# Nanobody design against a BamE domain-containing protein

The target is an outer membrane protein assembly factor BamE domain-containing protein from unclassified Betaproteobacteria.

Target sequence: MTRTISRLLTVTALTLALAGCGSKLNEENFARIQDDMTEQQVIDLLGTPTETSSMGALGMSGTAAVWRDKNAAISVQFVNGKVRLKQFERAKP

Starting nanobody, numbered sequentially rather than by an antibody scheme: QVQLVESGGGLVQPGGSLRLSCAASGSIFIFEAMGWYRQAPGKQRELVAHISRGGSTNYADSVKGRFTISRDNAKNTVYLQMNSLKPEDTAVYYCNELLPAAEGYEVVGVSGSGSWGQGTQVTVSS

The predicted pose of the binder on its target:
């Protein structure tokens, strides 16, 4: 009679924890990008960007970086070395 | 510094129309992509429509066929024509830039210290 309880506890402990290994491009990490972060701080959070570009406008300059995998993308615009705009995208089904 | 000024909101009956405008003030700014957003009381701000610099448009499902986004790059102005308005369209409407979306992806969130204007109130009630 007492052995039934042990089997139930063992089963619930395990499932999985693999989601975090595959991608840093998720809503939790997107929320952690803050306006005062530098490009390096965002790289520390998300890893090396998939691509970067310079952007220019009359009286403005900045850079943009994109992190992309099969499920999601995060785009960040930097002005004066700091995050100005962040954008989260999901792959269309 | 660029400021975005929304205008054209108001009170309208269901089925009515409004045209919103979004103008940059102070200096000339070249927009990559621009979006209209709305925020109803107690809800998060949501992207309603966006337009690329080249003129490609995209719409939230709840407004497709009723709303039309357009832009006049010479005037640094973005418009939202809203037809067949419904009570659920009641919100404060904002414009802002967004970054180009990757092919095969859709934008689900935008945030940042970029200039949010005061917005323009749209109220649809009978």

All structures and binding outcomes here are computed predictions, not measurements.

## The middle of CDR3

The first mutant changes E to V at position 106 of the binder's CDR3. E106 makes a backbone hydrogen bond with the target's R90 and packs against its K92. The mutation is computed to be unfavorable, so the starting design remains the template, the best design so far. No reliable pose emerges, and the contacts cannot show why.

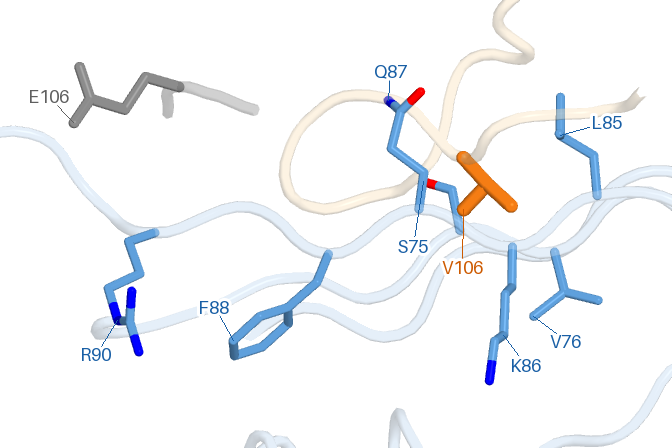
E to V at position 106, laid onto the template's pose near the target's F88 and R90, with the old side chain gray, the new one orange and target residues blue. Only one of the repeated predictions is pictured each time, with dashes for its possible hydrogen bonds; the text follows the consensus of the predictions, so the two can differ.

The next mutation is G to R at position 104, where the glycine's backbone hydrogen-bonds to that of the target's K92. In silico the mutant performs about as well as the template, which is kept. The pose shifts but the bond survives, and the arginine side chain finds no partner. This contact seems to need only a backbone.

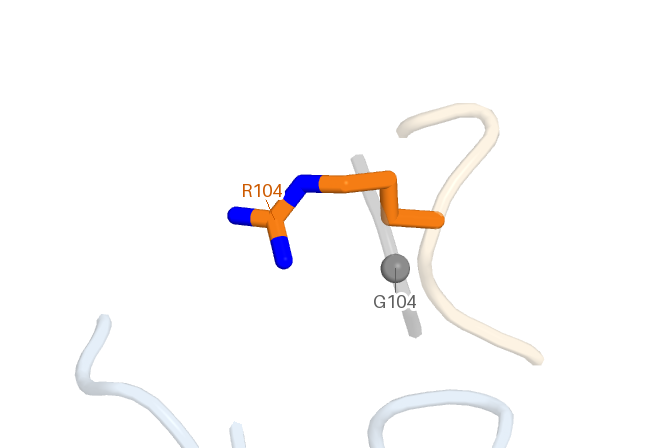
G to R at position 104, with no target residue close enough to be drawn.

The binder's A102 packs against the target's R68 and hydrogen-bonds to E89 through its backbone. Changing A to S at position 102 outperforms the template in silico and is carried forward. Serine keeps both contacts and adds a hydrogen bond to R68. The likely benefit is a hydroxyl that accepts a bond from the arginine while adding little bulk.

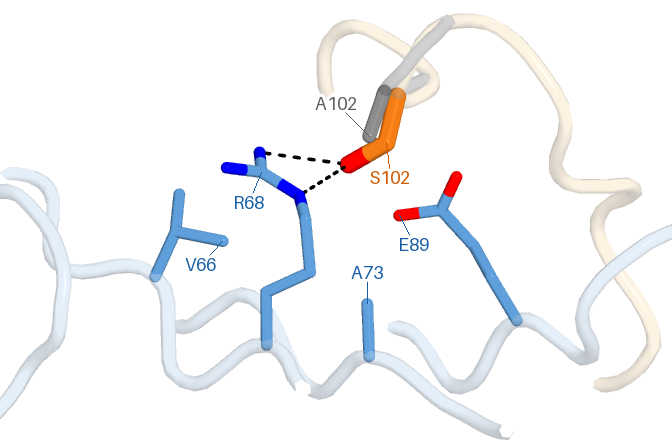
A to S at position 102, with the target's V66, R68, A73 and E89.

A double mutant combines Y to I at position 105 with E to F at position 106. Y105 lies against the target's R68, A72, A73, E89, R90 and A91 and hydrogen-bonds to the backbone of D69, while E106 touches R90 and K92. The pair is computed to be strongly unfavorable and is dropped. The model cannot place the binder with confidence. Losing the tyrosine's broad contact is a plausible cause, though this mutant cannot separate the two mutations.

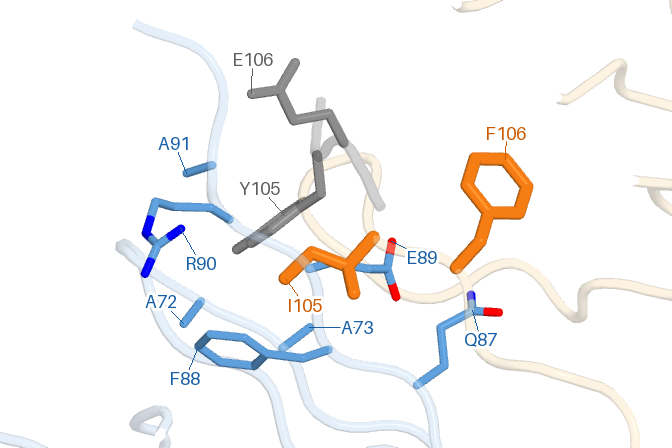
Y to I at position 105 and E to F at position 106, laid onto the template's pose near the target's A72, A73 and Q87 to A91.

## CDR3 side chains across the target's strands

Another mutant changes L to P at position 99. The leucine spans the target's S75, V76, Q77, L85 and Q87, and its backbone hydrogen-bonds to Q87. This mutant underperforms in silico, leaving the template unchanged. Proline reaches only L85 and Q87, the hydrogen bond disappears, and the binder's S102 stops packing on R68. Proline is probably too short to bridge the two strands, and it has no backbone NH to donate.

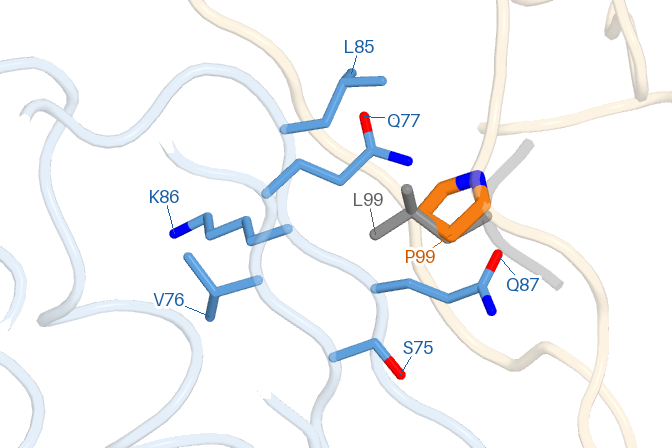
L to P at position 99, with the target's S75 to Q77 and L85 to Q87.

Y to I at position 105 now appears alone, replacing the ring that sits among the target's R68, A72, A73 and E89 to A91 and bonds to D69. The computed effect is strongly unfavorable, and the tyrosine stays. There is no dependable pose, so this mutation is enough to produce a loss like the double mutant's. Isoleucine is hydrophobic, but it lacks the flat ring and hydroxyl that apparently suit this partly polar site.

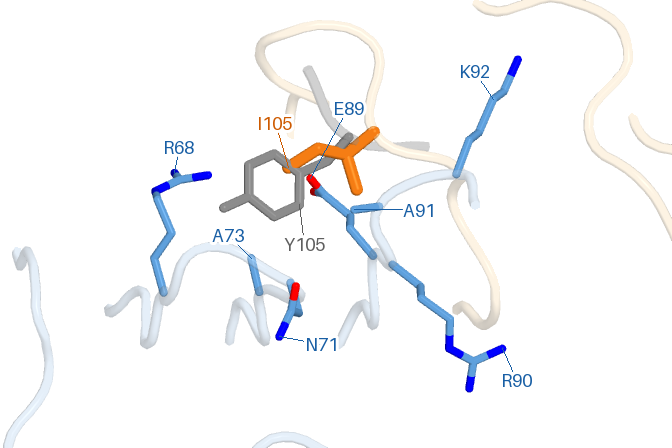
Y to I at position 105, with the target's R68, N71, A73 and E89 to K92.

## CDR1 and the flanks of CDR3

Two mutations come together: E to N at position 32 in CDR1, and S to P at position 113 in CDR3. E32 has no stable contact with the target, whereas S113 packs on the target's D35 and shares a backbone hydrogen bond with R84. The combination is computed to be favorable and becomes the template. N32 hydrogen-bonds to the target's Q77, P113 packs on D35 and R84 without the backbone bond, and the binder's S27 now meets the target's M60. An asparagine amide is a natural partner for glutamine, but the gain cannot be assigned to either mutation alone.

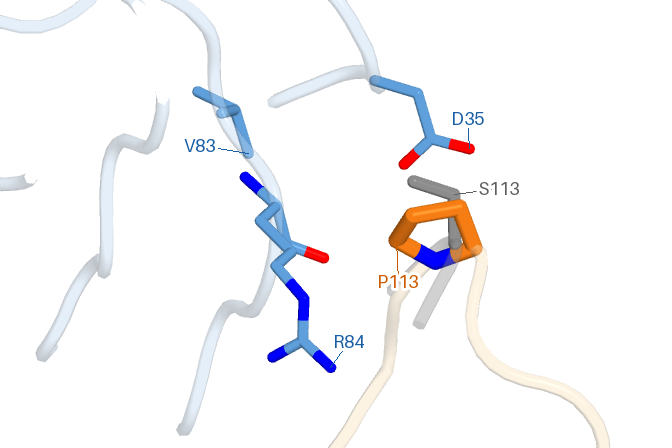
S to P at position 113, with the target's D35, V83 and R84.

A triple mutant carries I to L at position 28, G to T at position 104 and G to E at position 112. On the target, I28 packs against M60, G104 bonds to the K92 backbone, and G112 grazes R84 and L85. In silico it underperforms the template and is set aside. L28 only brushes M60 and R84, T104 keeps its bond, and E112 has no lasting partner. Despite a few new contacts elsewhere in CDR3, the binder's S102 loses its hydrogen bonds to R68 and E89, and S27 leaves M60. These losses may explain the result, though which mutation causes them is unclear.

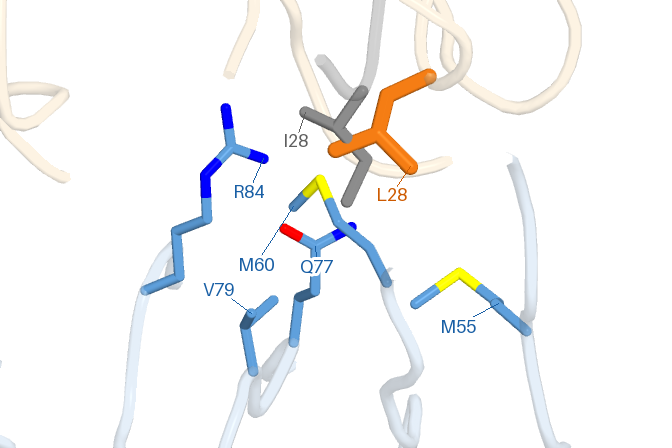
I to L at position 28, with the target's M55, M60, Q77, V79 and R84.

Next come P to N at position 100, Y to I at position 105 and P to Y at position 113. P100 lightly touches the target's S75, Q87 and E89, Y105 fills its site between R68 and A91, and P113 rests on D35 and R84. The mutant underperforms by a wide margin in silico, and none of it is kept. Its pose is unresolved. Since isoleucine at 105 is damaging by itself, little can be learned about the other two mutations.

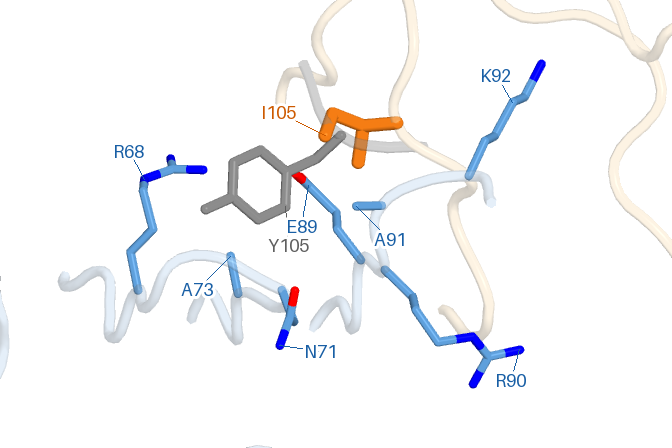
Y to I at position 105, with the target's R68, N71, A73, E89, R90, A91 and K92.

The binder's E97 forms a salt bridge with the target's R84 and packs on L85. Changing E to M at position 97 is computed to be unfavorable, so the glutamate remains. Methionine makes only faint contact with L85. It is similar in length but uncharged, which points to the lost salt bridge as the cause.

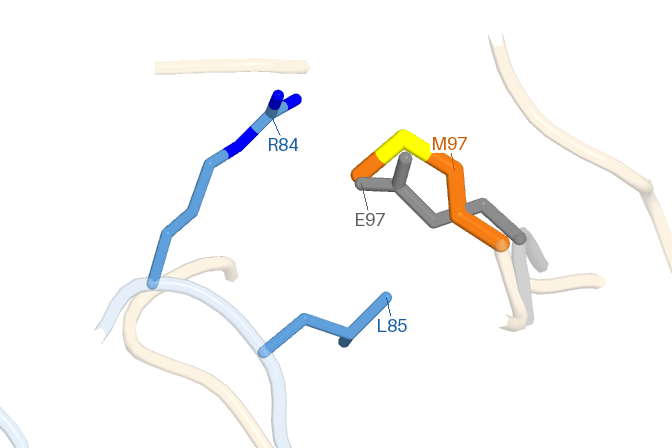
E to M at position 97, with the target's R84 and L85.

The following mutant has L to P at position 98, Y to A at position 105 and G to N at position 112. L98 packs on the target's Q87, Y105 covers the patch around A73 and E89, and G112 skims R84 and L85. Computation finds this strongly unfavorable, and the template stands. No trustworthy pose is produced. Removing the tyrosine ring is the likeliest cause, although proline at 98 could also distort the loop.

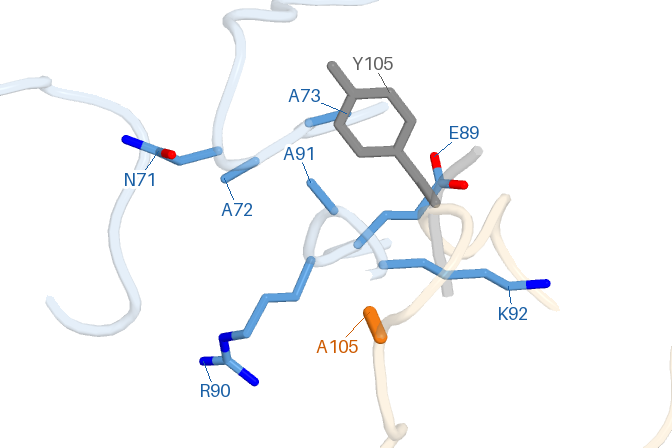
Y to A at position 105, laid onto the template's pose near the target's N71 to A73 and E89 to K92.

## CDR3 along the target's R84 to A91 strand

V to I at position 108 alters a residue that pairs its backbone with the target's F88 and packs on F88, E89 and R90. The change is computed to be roughly neutral and is not adopted. Isoleucine keeps all these contacts, though the binder's S102 loses its bond to E89. Both side chains are β-branched and suit a strand, so the extra carbon seems to matter little.

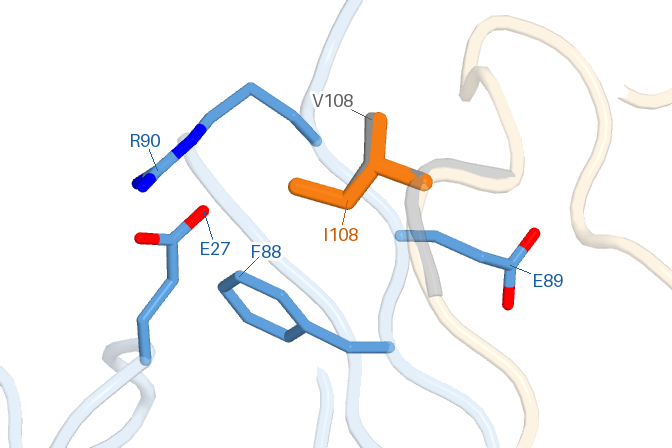
V to I at position 108, with the target's E27, F88, E89 and R90.

P to W at position 113 replaces the proline lying against the target's D35 and R84. The mutant roughly matches the template in silico, and proline is retained. Tryptophan restores the backbone hydrogen bond with R84 and packs on L85, but the D35 contact goes, as does that of the binder's S27 with M60. The gains and losses may cancel.

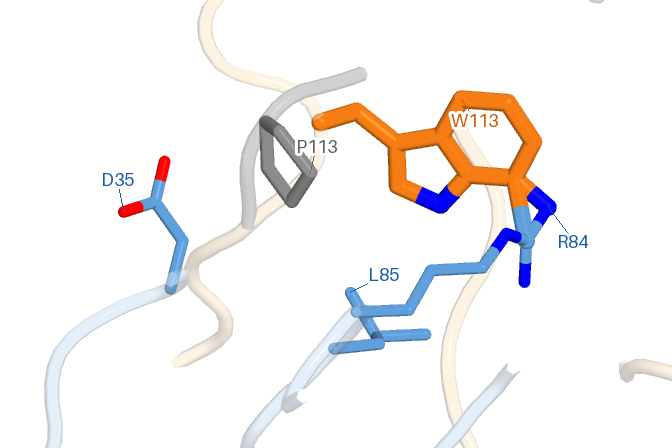
P to W at position 113, with the target's D35, R84 and L85.

Three mutations are then combined: A to P at position 101, E to V at position 106 and V to I at position 108. A101 sits at the fringe of the target's Q87 and E89, E106 contacts R90 and K92, and V108 lies along F88 to R90. This mutant outperforms the template in silico and replaces it. The new residues keep nearly the same contacts, although I108 no longer packs on E89. Elsewhere, the binder loses S27's packing on M60, L99's packing on Q87 and S102's bond to E89, so the contacts do not explain the gain. Proline might stiffen the loop, but it is never tested alone. Valine at 106 is unfavorable in the starting design, so its effect seems to depend on context.

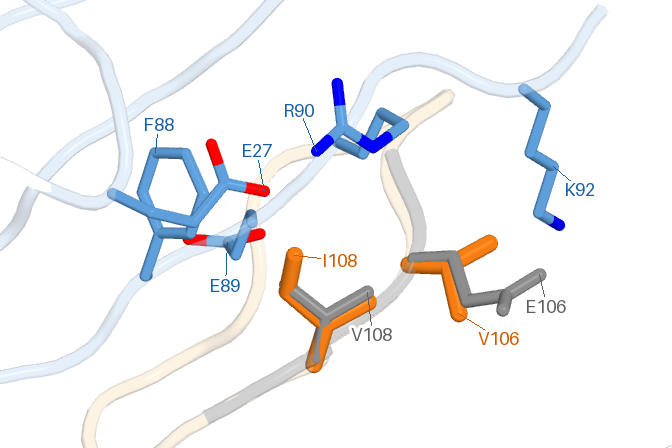
V to I at position 108 and E to V at position 106, with the target's E27, F88 to R90 and K92.

A further mutant makes L to G at position 99, I to Y at position 108 and V to I at position 110. L99 covers the target's S75 to Q77 and L85 and bonds to Q87, I108 lies on F88 and R90, and V110 packs on L85. The set is computed to be highly unfavorable and is discarded. The binder has no well-defined pose. Glycine removes the bridging side chain, echoing the result with proline at 99, but the larger residues at 108 and 110 may contribute.

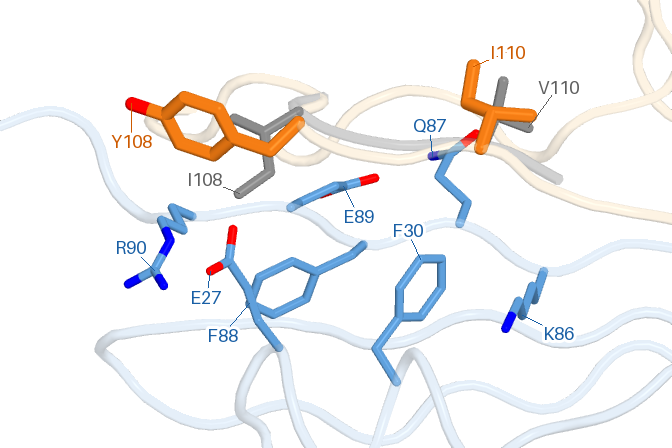
I to Y at position 108 and V to I at position 110, with the target's E27, F30 and K86 to R90.

P to F at position 101, V to Y at position 110 and S to K at position 111 are tested together. P101 grazes the target's Q87 and E89, V110 packs on L85, and S111 packs on K86 and pairs with its backbone. The mutant greatly underperforms in silico, so the template holds. Those contacts all persist, and K111 even adds a salt bridge to the target's D35, while the binder's L98 and L99 pack on Q87. The binder's K64 does come close to the target's like-charged K92, but the contacts hardly account for so large a loss.

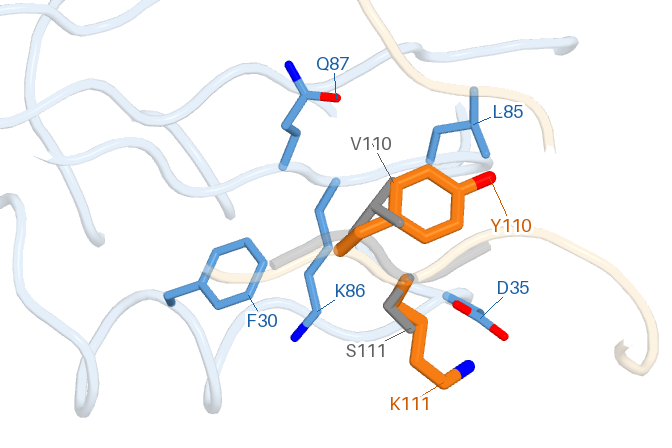
S to K at position 111 and V to Y at position 110, with the target's F30, D35 and L85 to Q87.

## What the target wants from a binder

The best design overall carries N32, P101, S102, V106, I108 and P113. It far outperforms the starting nanobody in silico, and its interface is predicted with moderate confidence.

Final sequence: QVQLVESGGGLVQPGGSLRLSCAASGSIFIFNAMGWYRQAPGKQRELVAHISRGGSTNYADSVKGRFTISRDNAKNTVYLQMNSLKPEDTAVYYCNELLPPSEGYVVIGVSGPGSWGQGTQVTVSS

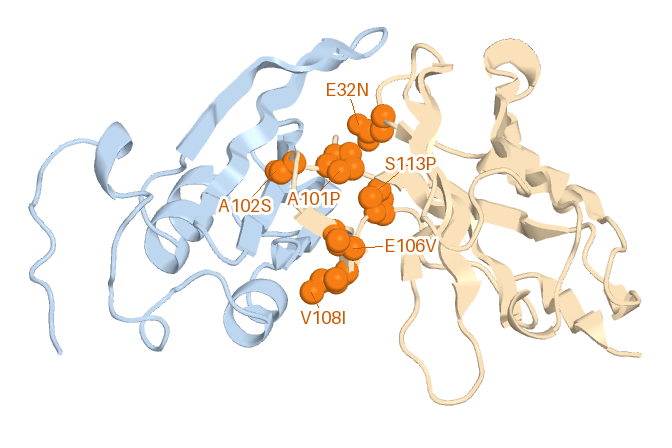
The final complex, with the target pale blue, the binder pale orange and the side chains that differ from the start as orange spheres.

The predictions favor a CDR3 that runs alongside the target's K86 to K92, held by backbone hydrogen bonds from binder positions 104, 106, 108, 109 and 111. Position 104 tolerates arginine as well as glycine, and 108 accepts valine or isoleucine.

The clearest side-chain preferences are tyrosine at 105 for the patch around the target's R68, A73 and E89, leucine at 99 to bridge S75 to Q77 and L85, and glutamate at 97 to pair with R84. A small hydroxyl at 102 suits the target's R68. Asparagine at 32 offers a bond to Q77, though it is favored only as part of a pair, and 113 accommodates proline or tryptophan.

The predictions argue against replacing the ring at 105 with an aliphatic residue, shortening the side chain at 99 or removing the charge at 97. Tyrosine at 108 or 110 appears only in strongly unfavorable combinations, so compact hydrophobic residues are the better-supported choice there.